Interviewer: An exposed tryptophan marks this site on the target, a type II toxin-antitoxin system VapC family toxin from Treponema sp.

The target sequence is: MIILDTHTLLWFLTDSHKLPEDLKKYISQEKNVSISIVSLWEIAIKKNLGKLKIDYTISQLEKLCYEKAVSILPVIPKDLYILETLERIHNDPFDRIIVCQSISNSATIISKDSTIPRYPVSVKWE

The starting minibinder, our first reference, is: GSSSIREEAAEKAEKLAKELREMKENGNKDKAEIAEVAAQFLAYAAMSGAGFTDSSFREGFEMIAYLLDDNDDDLDDFDDDDDDS

Computed backbone of the complex, before any changes:
Amino acid sequence: MIILDTHTLLWFLTDSHKLPEDLKKYISQEKNVSISIVSLWEIAIKKNLGKLKIDYTISQLEKLCYEKAVSILPVIPKDLYILETLERIHNDPFDRIIVCQSISNSATIISKDSTIPRYPVSVKWE
Amino acid sequence: GSSSIREEAAEKAEKLAKELREMKENGNKDKAEIAEVAAQFLAYAAMSGAGFTDSSFREGFEMIAYLLDDNDDDLDDFDDDDDDS
């Protein structure tokens, strides 16, 4: 199982050159590709702030996830148990939840972020 | 699920939104501490079944937006503002 962070999701759904071709192939070959619901919330918030300029609505992004076989994970109590004890390494609240869900699901995170690898999680970029 | 579980999550999310507001009002700039509280708010809000535009959590989402605006996040540079050859 793999979990995409928010940047990787957007690059994957839009077939962006910012996502390396080897990672596009890797993600496309995986049987269980997921994101957190909080990634959609991050996108919505940043669009409203004018800090993210994309022409996709949240509904369109959900449809693209379905079309590309990307599952959207809800937050469950197990994730919260991990979050309550998660070390204060990150300044990004969305990434903290994604890390918790990676631990909860024994999933690999696909992320370019240099901070996420400091957690006890498997991270892939390359 | 159960409405009781969702109601408890909503109550916790509302308390955490107040905590975020207090951190702002007190001038707390410890980004890691703020991110910890913000993550808990987001997680409980999500468990409550709330959508992004839910009026019950509007203040909490506005507080997160305020705190993110101060951070100048990399996601701003996502779009293909230049070539996508």

What surrounds that tryptophan?

Designer: Target Trp41 lies among hydrophobic residues, including Phe94 and Ile97, with Arg88 and Arg96 farther along the site. Every structure and outcome here, however plausible, is computed rather than measured.

Interviewer: How would a binder with leucine in place of Asp80 fare?

Designer: Likely on par with the reference. The aspartate has no steady partner, while leucine reaches target His7, Leu10, Trp11 and Leu52. Contacts lost elsewhere may offset that.

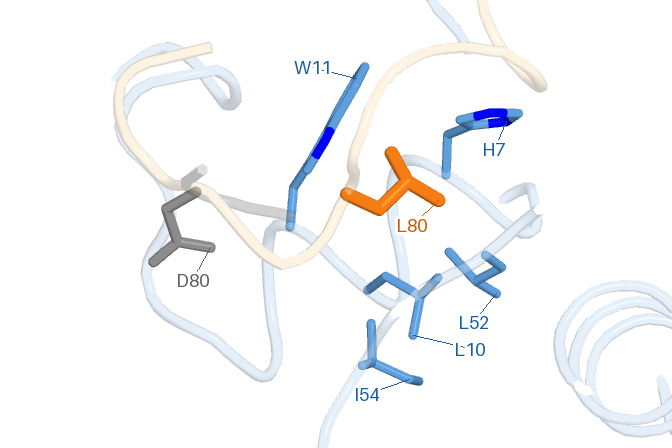
Leucine in place of Asp80 near target His7, Leu10, Trp11 and Leu52, with the old side chain gray, the new orange and target residues blue. Dashes in these pictures mark polar contacts in a single prediction; the discussion ignores those that don't recur across predictions.

Interviewer: How would you categorise glutamate in place of Ile5, leucine in place of Ala32, lysine in place of Ser56 and glutamine in place of Ser85?

Designer: Affinity-enhancing, by prediction, so this candidate becomes the reference. Ala32 makes a backbone hydrogen bond to target Asn91; leucine instead lies against Arg88, His90 and Asn91. The other new residues lack steady contacts, so better loop coverage is plausible, though no substitution is isolated.

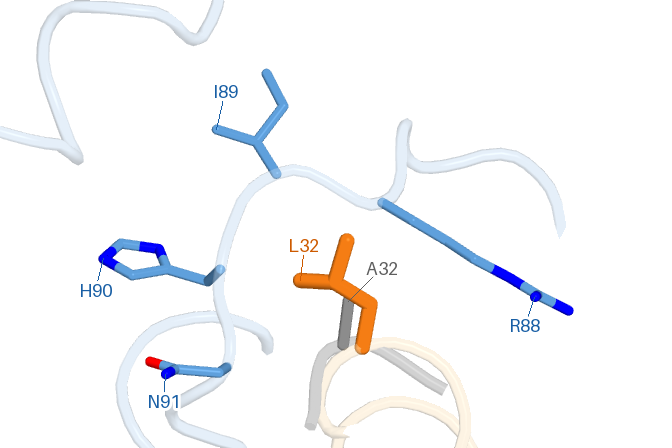
Leucine in place of Ala32, with target Arg88, Ile89, His90 and Asn91.

Interviewer: Is the candidate with phenylalanine in place of Ala46 a poorer binder?

Designer: Yes, it is predicted to be. The ring keeps alanine's contacts with target Trp41 and Val75 and adds Ile37 and Pro74, but binder Phe52 loses target Ile45. Bulk here may disturb neighbouring packing.

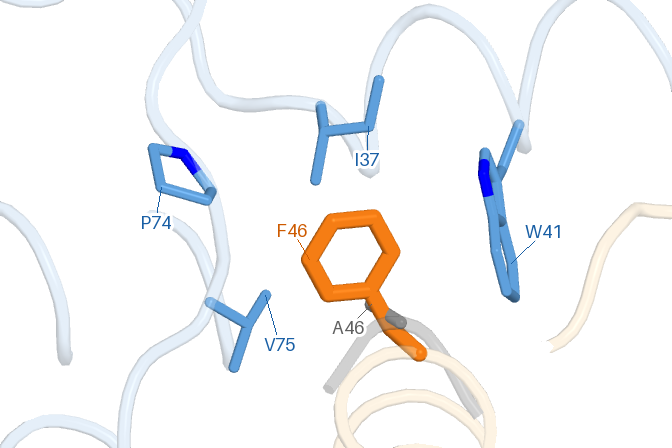
Phenylalanine in place of Ala46, with target Ile37, Trp41, Pro74 and Val75.

Interviewer: Do isoleucine in place of Ala39, valine in place of Ile64, asparagine in place of Asp76 and tryptophan in place of Asp77 reduce affinity?

Designer: Yes, computed affinity falls. Tryptophan finds broad contact around target His7, but the binder shifts. Position 39 gives up target Leu83 and Arg96 while gaining Phe94, and binder Glu36 loses its salt bridge to target Arg88. No single cause is established.

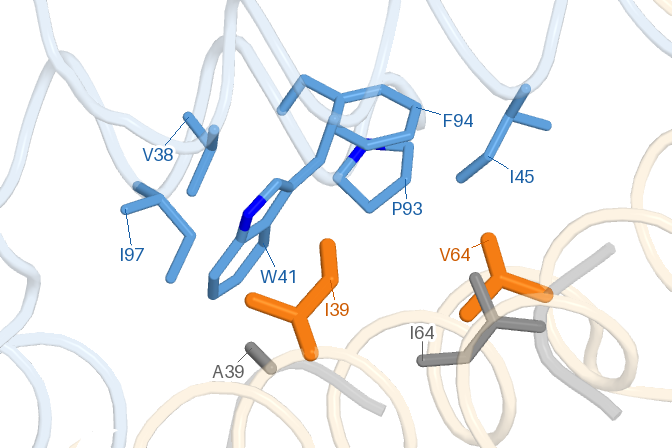
Isoleucine in place of Ala39 and valine in place of Ile64, with target Ile45, Pro93, Phe94 and Ile97.

Interviewer: Are leucine in place of Ala35, methionine in place of Leu42, glutamate in place of Asp76 and tyrosine in place of Phe78 deleterious?

Designer: Yes, severely so in the prediction. Position 76 loses its backbone hydrogen bond to target His7, and binder Leu32 leaves target His90 and Asn91. The other substituted positions keep their partners, so the contacts only partly explain the drop.

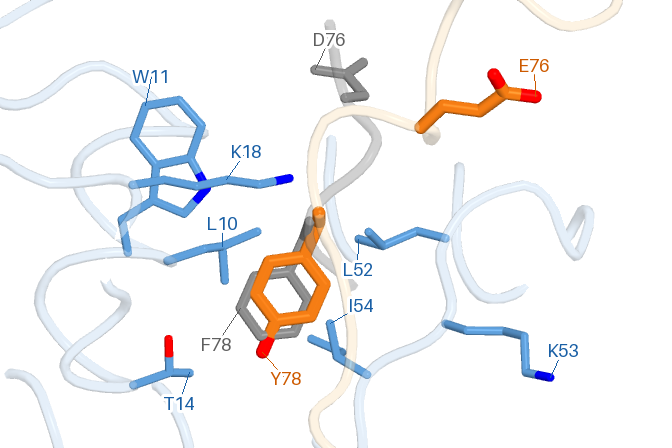
Tyrosine in place of Phe78 and glutamate in place of Asp76, with target Leu10, Trp11, Leu52 and Ile54.

Interviewer: Is aspartate in place of Glu36 worth synthesizing for tighter binding?

Designer: Yes, it is expected to bind better and becomes the reference. Glutamate forms a salt bridge with target Arg88; aspartate pairs with both Arg88 and Arg96. The shorter side chain apparently positions the same charge better.

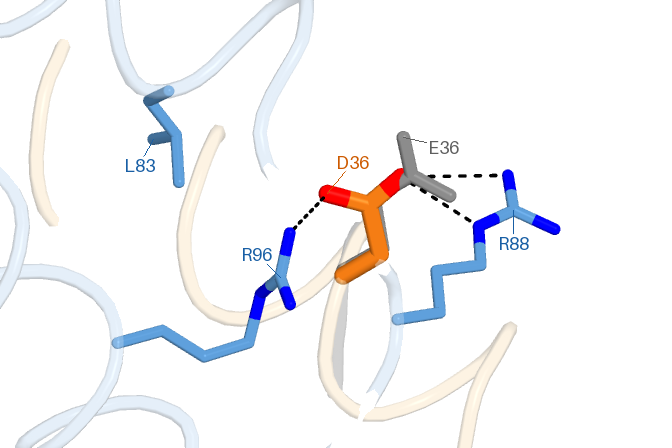
Aspartate in place of Glu36, with target Leu83, Arg88 and Arg96.

Interviewer: How would isoleucine in place of Glu33, glutamate in place of Ala39, alanine in place of Met47 and glutamate in place of Asp81 fare?

Designer: Likely worse than the reference. Glu39 forms salt bridges with target Arg88 and Arg96 but loses Ile97. Position 33 leaves target Arg88, and binder Leu32 loses its loop contacts. The added charge pairing seemingly cannot cover those losses.

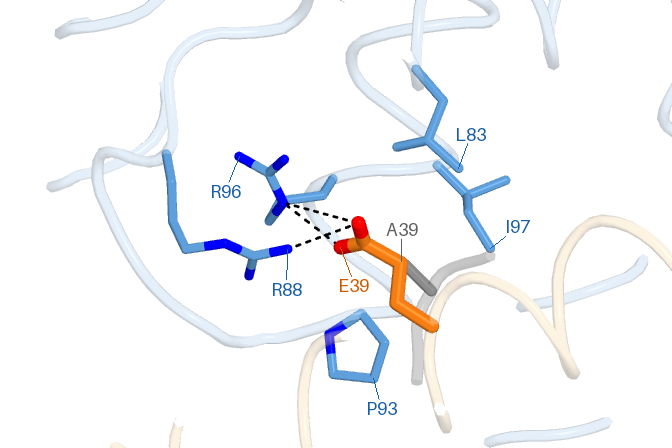
Glutamate in place of Ala39, with target Leu83, Arg88, Pro93, Arg96 and Ile97.

Interviewer: Which category fits arginine in place of Gln40?

Designer: Affinity-neutral, as modelled. Either side chain rests against target Leu83, and the new charge finds no partner.

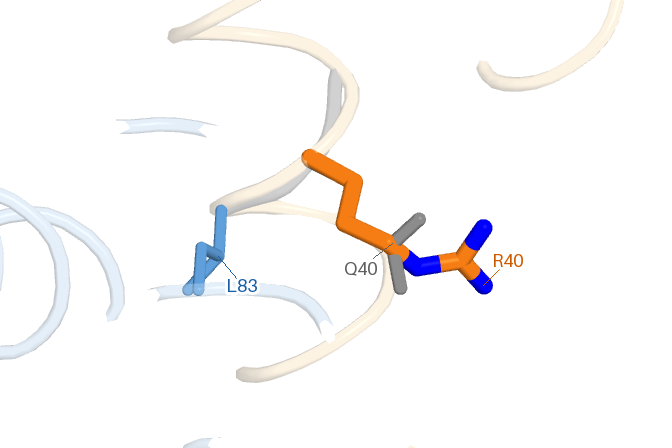
Arginine in place of Gln40, with target Leu83.

Interviewer: Does alanine in place of Met47, alone, make a poorer binder?

Designer: No, a better one by prediction, and it becomes the reference. Alanine keeps target Val75 and Leu80 while releasing Ile76 and Pro77. Perhaps the helix seats more easily, though the contacts don't explain the gain. The earlier candidate containing this substitution evidently masked its benefit.

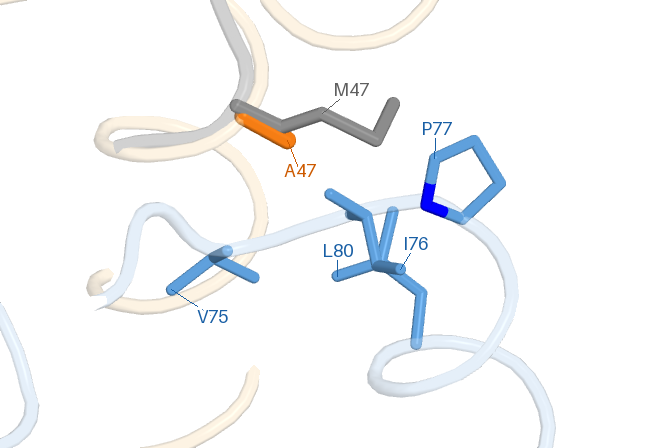
Alanine in place of Met47, with target Val75, Ile76, Pro77 and Leu80.

Interviewer: Do aspartate in place of Glu33, asparagine in place of Ala39, glutamate in place of Leu68 and tryptophan in place of Leu75 reduce affinity?

Designer: Yes, predicted affinity drops sharply. Tryptophan spreads from target Lys46 to His7 and its neighbours, and Glu68 gains a salt bridge to Lys46 while losing Ile45. But Asn39 keeps only target Pro93, and binder Asp36 loses packing against target Arg96. Polar groups on hydrophobic surface may contribute.

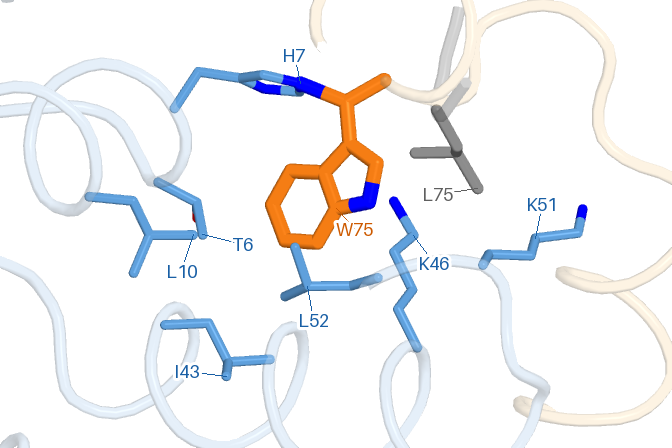
Tryptophan in place of Leu75, with target His7, Leu10, Lys46 and Leu52.

Interviewer: Is leucine in place of Asp80 deleterious on this reference?

Designer: No, it is again predicted neutral. Aspartate grazes target Ser16 and Lys18, whereas leucine meets Leu10 and Ile54. Hydrophobic contact from this loop seems to add little.

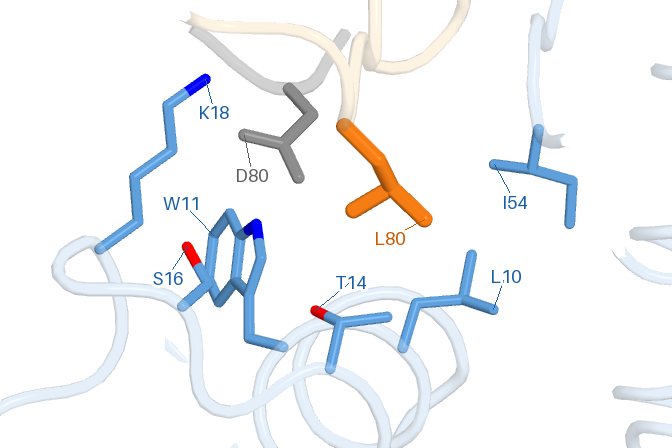
Leucine in place of Asp80, with target Leu10, Ser16, Lys18 and Ile54.

Interviewer: Are alanine in place of Leu32, phenylalanine in place of Ala39, methionine in place of Phe78 and glutamate in place of Asp81 worth synthesizing together?

Designer: No, that candidate is expected to bind far worse. Position 32 loses target His90 and Asn91, position 78 loses Leu10 and Leu52, and position 81 loses His17. Phe39 reaches target Cys100 but may crowd the helix, since binder Ala38 leaves target Pro93.

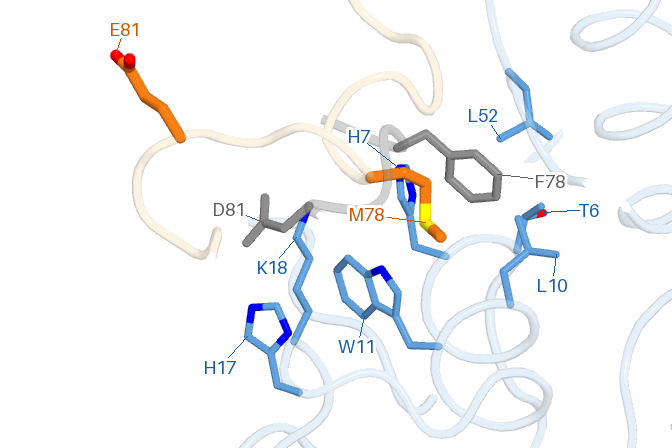
Methionine in place of Phe78 and glutamate in place of Asp81, with target Leu10, His17, Lys18 and Leu52.

Interviewer: How would lysine in place of Glu5 fare?

Designer: Likely level with the reference. Neither residue steadily touches the target, which probably makes the charge reversal harmless.

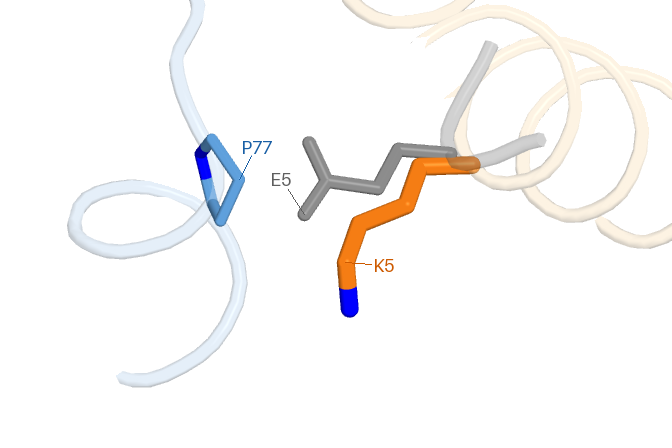
Lysine in place of Glu5, with target Pro77.

Interviewer: How would you class asparagine in place of Leu42, leucine in place of Asp69, glutamine in place of Asp74 and serine in place of Gln85?

Designer: Strongly affinity-reducing, by prediction. Position 42 keeps target Trp41 and Ile97 but loses Phe94, and position 69 loses Lys51. An amide probably suits that hydrophobic patch poorly, though its effect isn't isolated.

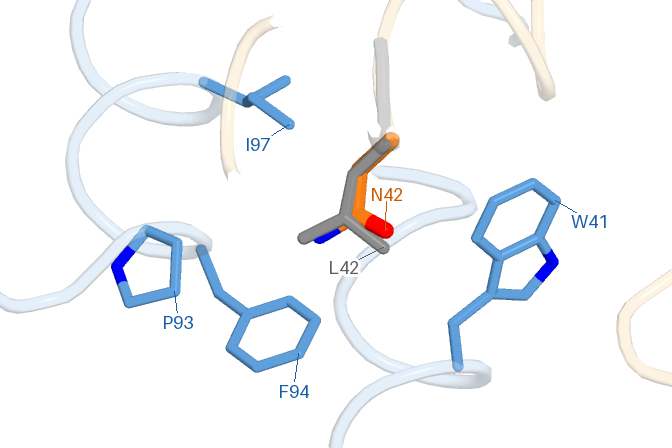
Asparagine in place of Leu42, with target Trp41, Pro93, Phe94 and Ile97.

Interviewer: Does tryptophan in place of Leu42 make a poorer binder?

Designer: Yes, a far poorer one, as computed. It keeps leucine's partners and adds target Ile45, but binder Ile64 loses target Ile45 and Phe94, and binder Ala47 loses target Leu80. With the methionine and asparagine candidates also faring badly, this space seems to need leucine's shape as well as its hydrophobicity.

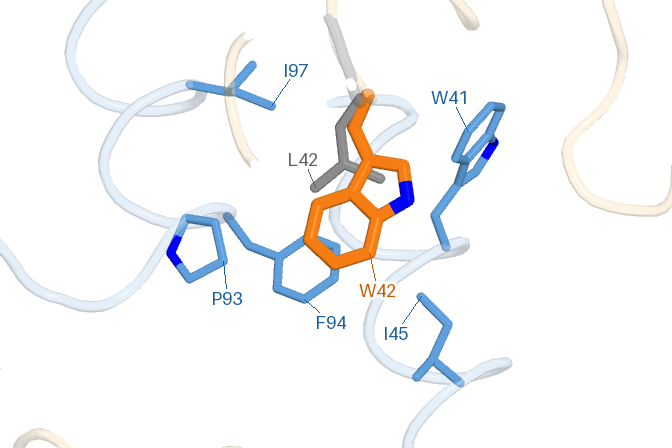
Tryptophan in place of Leu42, with target Trp41, Ile45, Phe94 and Ile97.

Interviewer: Does serine in place of Phe78 reduce affinity?

Designer: No, predicted affinity stays about the same. Serine gives up the ring's contacts with target Leu10 and Leu52, suggesting they contribute little.

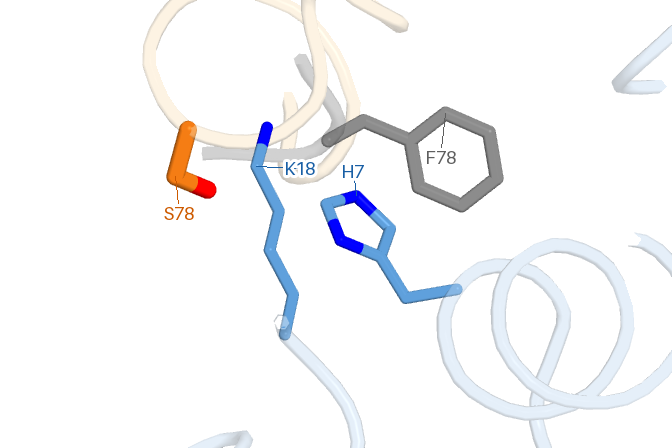
Serine in place of Phe78, with target His7 and Lys18.

Interviewer: Are arginine in place of Glu11, glycine in place of Ala35, serine in place of Phe78 and serine in place of Asp79 deleterious?

Designer: No, they are modelled as neutral together. Position 11 stays clear of the target, glycine only brushes Asn91, and the serines give up Leu10, Leu52 and a backbone hydrogen bond to Lys18. These contacts appear dispensable.

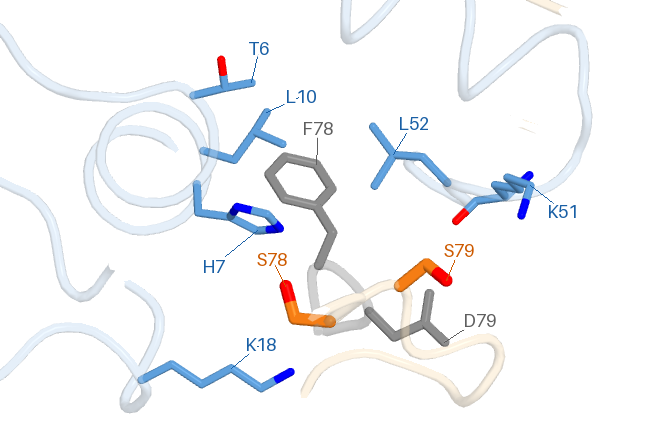
Serine in place of both Phe78 and Asp79, with target His7, Leu10, Lys18 and Leu52.

Interviewer: Which design comes out best?

Designer: The reference carrying Glu5, Leu32, Asp36, Ala47, Lys56 and Gln85, predicted to bind far better than the start.

Its sequence is: GSSSEREEAAEKAEKLAKELREMKENGNKDKLEIADVAAQFLAYAAASGAGFTDSKFREGFEMIAYLLDDNDDDLDDFDDDDDDQ

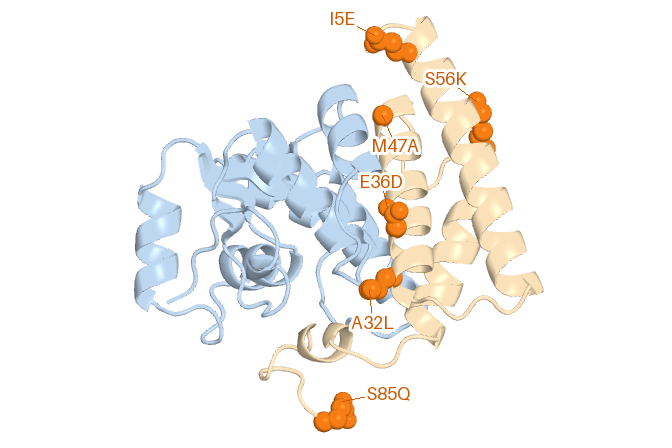
The final complex, target pale blue and binder pale orange, with side chains that differ from the start as orange spheres.

Interviewer: What does this target want from a binder?

Designer: The predictions favor a closely fitted second helix. That means leucine at 42 against target Trp41, Phe94 and Ile97, aspartate at 36 pairing with target Arg88 and Arg96, and small alanines at 46 and 47 by target Val75. Leucine at 32 and alanine at 39 also look preferable, although both were changed only alongside other positions. Binder Phe52, Phe61, Ile64 and Leu68 extend the hydrophobic face over target Trp41, Ile45 and Phe94.

Avoid bulky rings at 42 and 46, and probably polar residues at 39 and 42. Positions 5, 40, 78 and 80 tolerate the substitutions tried, and extra packing from the binder's tail brings no predicted gain.